# Designing a minibinder for a CHC2 zinc finger

The surface this binder covers is a patch of strands and loops that mixes charged side chains with hydrophobic ones. It belongs to a zinc finger CHC2-type domain-containing protein from Mucilaginibacter, and the binder is a helical minibinder of 85 residues.

Target sequence: MASENIIAHIQAHADLVGISSKVINLTAGRRTLRGDCPFHKDQANSFMVSPEKNIFKCFGCGKEGGPIEFVMDIEQITHAQAVEKLASVVFK

Starting binder: SPAEEAVVKDLEDFDDEFVDQMEKDLDEMEKNPAAAEELLKKTLAGAILRFVARKLGIGSLRETIRALRRILRRLKARKKAKKKQ

Structure prediction before any mutation:
């Protein structure tokens, strides 16, 4: 129960643009940002971030999600570990 | 089709210049078949074509390009309708 509320809060409030821009050279458009996906060998700028929805999607490899999924995939850690890391930043 | 509509929703967050660039890449692929393999690999249109082919179960590049052009036309129409509101 409490962890579901925490997860929803993290997905809404963790700064996906900031987190992903540390590892991806993102070019801003009007509504989205784009760059080369870090999860596969990408030369097509297939990785997209929507700041409004706070989600990412890669059309090359199919990975998608919010900040939790991004941290899971970039650090190769579990959902629980990613939640713990992001909670320490979002909630202090 | 329901599958094409699902892809339209997957792409609805793309900026207009993004859609315009995809259409330019598709034009180049059709104009220059010798370069198509490289363009499929290195362009966003190529990535989106592979995505569309998977979602719609299409095995032909030409048919996938036709499907993507229909999807992009619908996407543009949806964006116009939203701006009118």
């Amino acid at each position: 129960m409490a962890s579901e509320n925490i997860i929803a809060h993290i997905q809404a409030h963790a700064d996906l643009v900031g987190i992903s821009s540390k590892v991806i050279n993102l070019t801003a458009g009007r509504r989205t940002l784009r760059g080369d996906c870090p999860f596969h060998k990408d030369q097509a700028n297939s990785f997209m971030v929507s700041p409004e929805k706070n989600i990412f999607k890669c059309f090359g490899c199919g990975k998608e999600g919010g900040p939790i999924e991004f941290v899971m995939d970039i650090e190769q850690i579990t959902h629980a570990q990613a939640v713990e890391k992001l909670a320490s930043v979002v909630f202090k | 089709s329901p599958a094409e509509e699902a892809v339209v929703k997957d792409l609805e967050d793309f900026d207009d210049e993004f859609v315009d660039q995809m259409e330019k890449d598709l034009d180049e692929m059709e104009k220059n078949p010798a370069a198509a393999e490289e363009l499929l690999k290195k362009t966003l249109a190529g990535a989106i074509l592979r995505f569309v082919a998977r979602k719609l179960g299409i095995g032909s590049l030409r048919e996938t390009i036709r499907a993507l052009r229909r999807i992009l036309r619908r996407l543009k129409a949806r964006k116009k309708a939203k701006k009118k509101q």

All structures and changes in binding described here are computed rather than measured. Each step makes one or more substitutions in the template, meaning the best design so far.

## 1. K42T

The binder's Lys42, in helix 3, grazes target Gln43 and Ala44. What does K42T do to affinity?

Prediction: Nothing meaningful, so the template stays. Thr42 rests against target Gln43, apparently exchanging one modest contact for another.

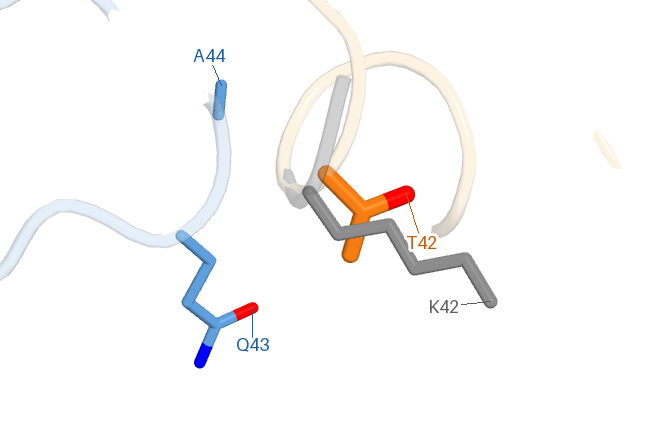
K42T beside target Gln43 and Ala44, with the old side chain gray, the new one orange and target residues blue. Throughout, dashed lines are the polar contacts of just the one model drawn; the text follows the consensus of the predictions, so the two can differ.

## 2. I48V

Binder Ile48, in helix 4, lies against target Phe59. Tighter or looser binding after I48V?

Prediction: Tighter, and this variant becomes the template. Val48 still touches Phe59, while binder Arg54 gains a hydrogen bond to the backbone of target Gly60 and binder Phe18 reaches target Met48. Binder Asp15 loses contact with target Gly29 and Thr32. Trimming one carbon may let the helix settle closer.

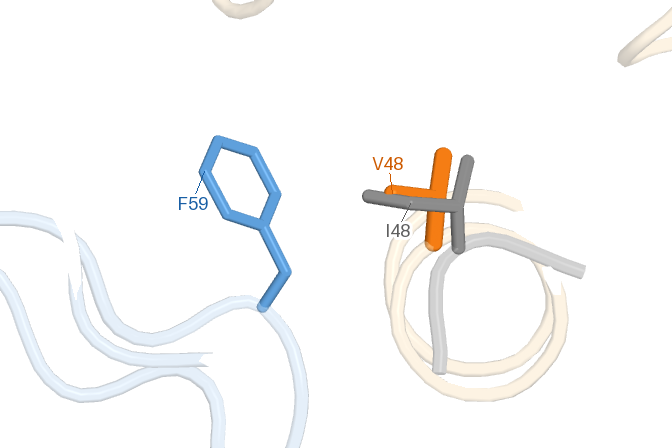
I48V beside target Phe59.

## 3. D10Q

Binder Asp10, in helix 1, meets target Lys57 with a salt bridge and a backbone hydrogen bond, but sits near the target's negative Glu64. After D10Q, does the binder hold on more or less avidly?

Prediction: Less avidly, so Asp10 stays. Gln10 hydrogen-bonds to Lys57 but cannot form a salt bridge, and the bridge from binder Lys55 to target Glu64 also disappears. These losses probably outweigh the relief from repulsion.

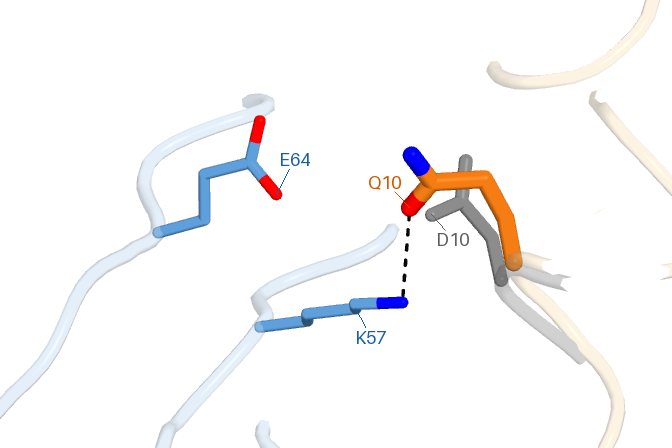
D10Q with target Lys57 and Glu64.

## 4. D13N + F51I

Asp13, in a binder loop, hydrogen-bonds to target Ser50 and forms a salt bridge with target Lys53. Binder Phe51, in helix 4, touches target Phe59. Does D13N + F51I give the target a stronger partner than the template?

Prediction: No, a far weaker one, and neither substitution is kept. Asn13 touches Lys53 but loses both polar links, while Ile51 still meets Phe59. Binder Glu12 also loses its bridge to Lys53. The missing charge, the missing ring or both could be responsible.

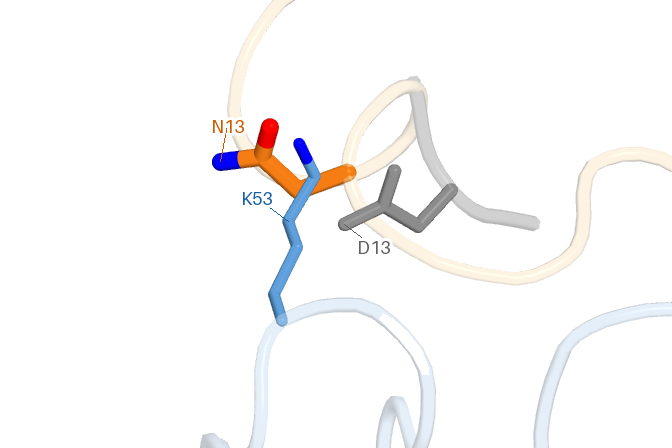
D13N near target Lys53, with the old binder overlaid on the new pose.

## 5. L11F + K79L

Binder Leu11, in helix 1, leans on target Phe59, and binder Lys79, in helix 5, lies near the similarly charged target Arg31. Is L11F + K79L predicted to make the better binder?

Prediction: No, a far worse one, and the template stands. No reliable bound arrangement emerges, so there are no new contacts to interpret. A ring at position 11 might crowd Phe59, but the two substitutions cannot be separated.

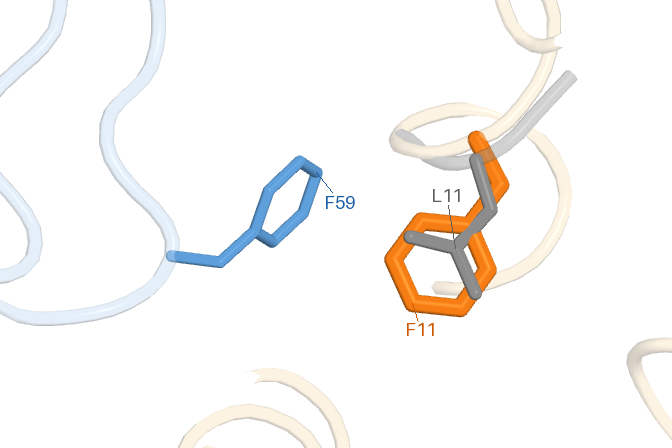
L11F with target Phe59.

## 6. A47R

Binder Ala47, in helix 4, sets its methyl group against target Phe59. Is binding preserved with A47R?

Prediction: No, it is greatly reduced, and Ala47 stays. The binder can no longer be placed on the target with confidence. A long, charged side chain probably cannot fit where alanine sits.

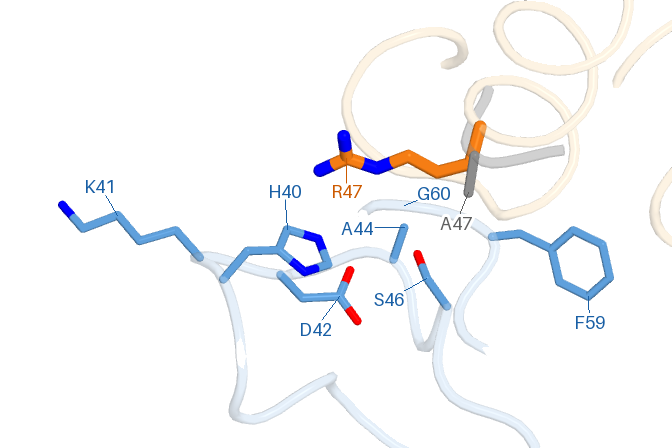
A47R amid target residues including Asp42, Ser46, Phe59 and Gly60.

## 7. D13H

Binder Asp13 links its loop to target Ser50 and Lys53. What does D13H do to affinity?

Prediction: It lowers it sharply, so Asp13 is retained. His13 touches both residues without the hydrogen bond or salt bridge. Binder Glu12 and Lys55 also lose their bridges to target Lys53 and Glu64, respectively. In keeping with step 4, this suggests that the site favors a small, negative side chain.

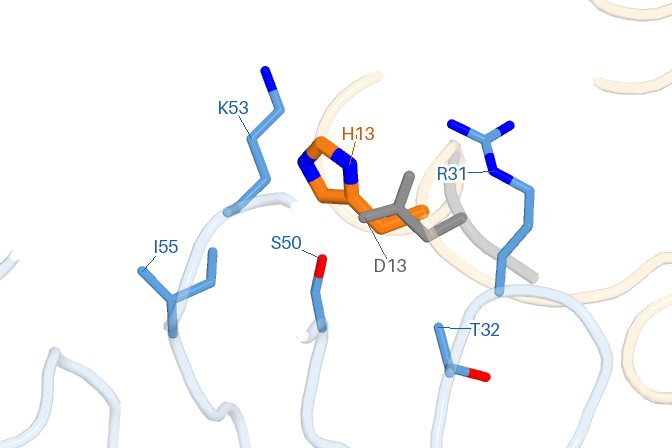
D13H with target Arg31, Thr32, Ser50, Lys53 and Ile55.

## 8. L11E

Binder Leu11 makes a hydrophobic contact with target Phe59. After L11E, is the target bound more or less avidly?

Prediction: Less avidly, it seems, and Leu11 stays. Glu11 touches Phe59 and forms a salt bridge with target Lys57, but binder Asp10 and Lys55 lose theirs. The new acid may merely compete with Asp10 while giving the ring a less suitable neighbor.

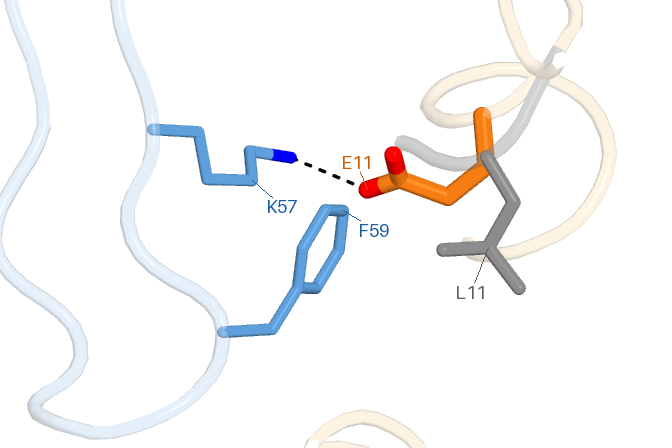
L11E with target Lys57 and Phe59.

## 9. D10E + T43S

Binder Asp10 both pairs with and nestles against target Lys57, while Thr43, in a binder loop, brushes target Ala44. Tighter or looser binding after D10E + T43S?

Prediction: Looser, so both are dropped. Glu10 keeps the salt bridge and backbone hydrogen bond but loses the close packing, and Ser43 still brushes Ala44. As with D10Q, binder Lys55 loses its bridge to target Glu64. Extra length at position 10 may be unfavorable, though T43S could contribute.

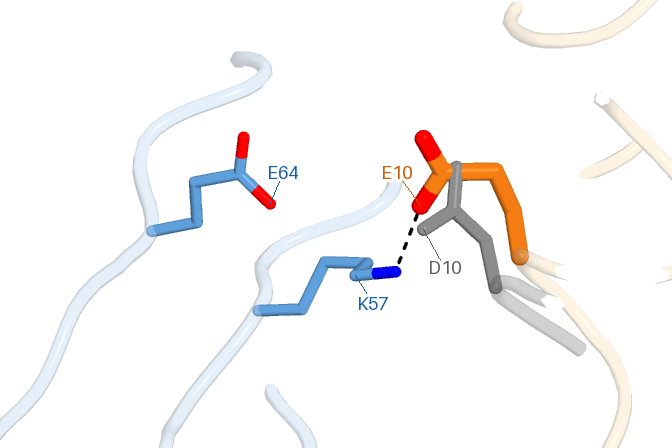
D10E with target Lys57 and Glu64.

## 10. K42T

In the template carrying Val48, binder Lys42 only skims target Gln43 and Ala44. Does K42T give the target a stronger partner here?

Prediction: No, an equivalent one, and the template is unchanged. Thr42 skims the same residues, probably too lightly to matter.

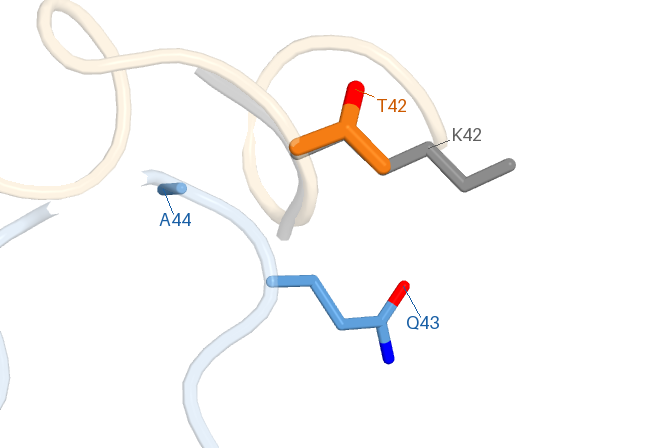
K42T near target Gln43 and Ala44.

## 11. F18D

Binder Phe18, in helix 2, lies against target Arg34 and Met48. Is the F18D variant expected to be the better binder?

Prediction: Yes, and it becomes the template. Asp18 gives up the ring's packing and forms a salt bridge with Arg34. An opposite charge appears to suit this arginine better than a hydrophobic neighbor does.

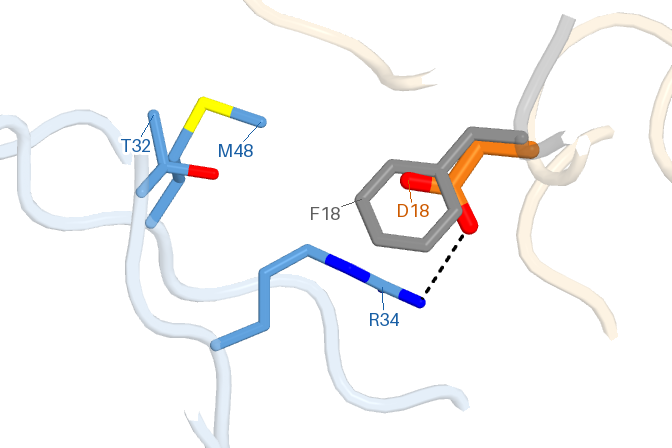
F18D with target Thr32, Arg34 and Met48.

## 12. K42T

With Asp18 and Val48 in the binder, its Lys42 rests against target Gln43. Is binding preserved with K42T?

Prediction: Yes, it is essentially unchanged, and the template keeps Lys42. Thr42 makes the same contact, again suggesting that either side chain serves.

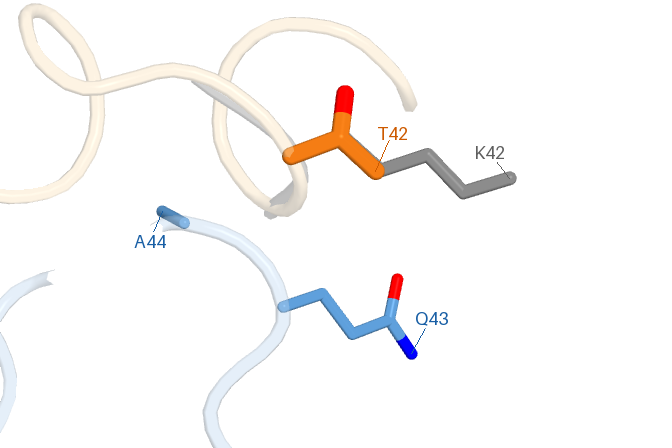
K42T alongside target Gln43 and Ala44.

## 13. D15Y

Asp15, in a binder loop, sits against target Arg30. What does D15Y do to affinity?

Prediction: Affinity holds steady, and the template stays. Tyr15 only grazes target Arg31. Binder Glu12 and Asp18 lose their salt bridges, while binder Asp10 gains packing on target Lys57 and Phe59, and binder Asp13 gains a backbone hydrogen bond to Arg31. Gains and losses may roughly cancel.

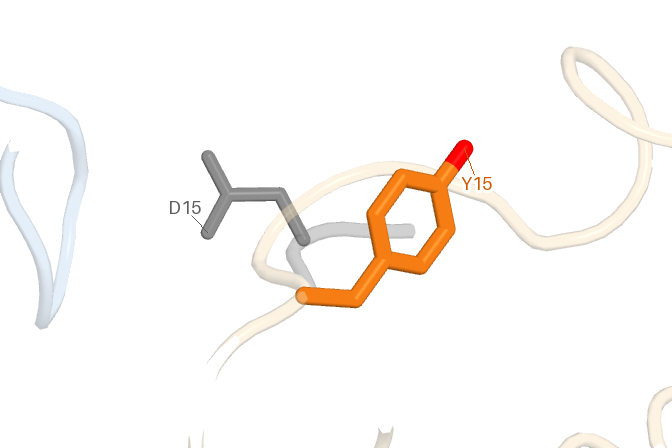
D15Y with the old binder overlaid on the new pose and no target residue near enough to draw.

## 14. K9R + F51W

Binder Lys9, in helix 1, has no lasting contact with the target, and binder Phe51 touches target Phe59. Tighter or looser binding after K9R + F51W?

Prediction: Tighter, and both enter the template. Trp51 spreads across target Lys57, Cys58, Phe59, Gly62 and Glu64, although binder Asp10 loses its salt bridge. Arg9 makes no steady contact. The larger ring is a plausible explanation, but this step does not isolate either substitution.

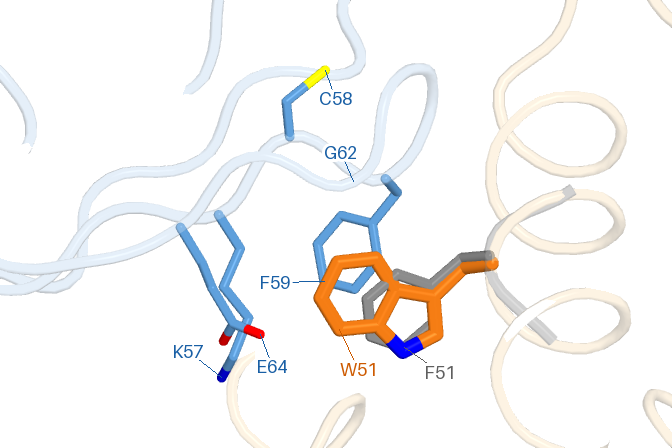
F51W with target Lys57, Cys58, Phe59, Gly62 and Glu64.

## 15. W51Y

Binder Trp51 covers target Phe59 and nearby residues from Lys57 to Glu64. After W51Y, does the binder hold on more or less avidly?

Prediction: Far less avidly, so Trp51 stays. Tyr51 reaches only Phe59, and binder Arg54 loses contact with target Cys61, though binder Asp10 regains its salt bridge. Aromatic character alone seems insufficient: tryptophan's fused rings cover surface that tyrosine, phenylalanine and isoleucine do not.

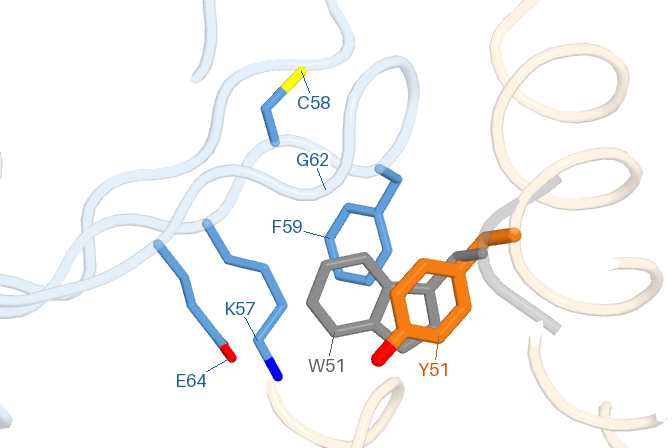
W51Y with target Lys57, Cys58, Phe59, Gly62 and Glu64.

## 16. A47N

Binder Ala47 sits against target Phe59, one helical turn from binder Trp51. Does A47N give the target a stronger partner?

Prediction: No, a far weaker one, and Ala47 stays. Asn47 hydrogen-bonds to target Ser46 and touches target Phe59 and Gly60. However, binder Arg54 loses its hydrogen bond to the Phe59 backbone and its contact with target Cys61. As with arginine, a larger, polar side chain probably disturbs the seating of helix 4.

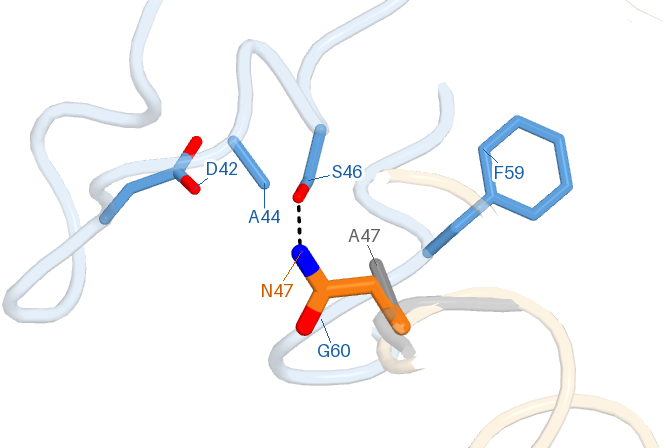
A47N with target Asp42, Ala44, Ser46, Phe59 and Gly60.

## The resulting design

The best design is the template from step 14, carrying K9R + F18D + I48V + F51W. It is predicted to bind far better than the starting binder, and its interface is modelled with confidence.

Final binder: SPAEEAVVRDLEDFDDEDVDQMEKDLDEMEKNPAAAEELLKKTLAGAVLRWVARKLGIGSLRETIRALRRILRRLKARKKAKKKQ

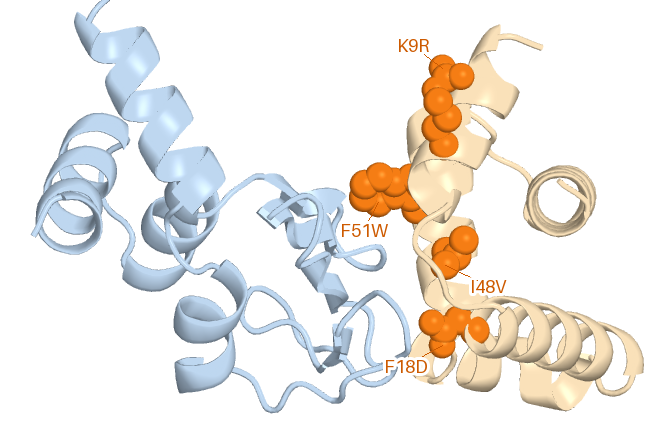
The whole final complex, with the target pale blue, the binder pale orange and side chains that differ from the start as orange spheres.

## What this target wants from a binder

The predictions favor a closely fitted hydrophobic cluster around target Phe59, built from binder Leu11, Phe14, Ala47, Val48 and Trp51. Size preferences differ by position: tiny alanine at 47, compact valine at 48 and broad tryptophan at 51. Nearby, binder Arg50 and Arg54 hydrogen-bond to the target's backbone.

Around this cluster, the predictions favor complementary charges. Binder Glu12 and Asp13 pair with target Lys53, binder Asp18 with target Arg34, and binder Lys55 with target Glu64. Aspartate is also the best residue tried at binder position 10, whereas positions 15 and 42 tolerate the substitutions tested.

The predictions argue against larger polar residues at binder position 47, a smaller ring at 51, an acid at 11 and loss of the acid at 13. A new hydrogen bond or salt bridge is not expected to help if it unsettles better contacts nearby.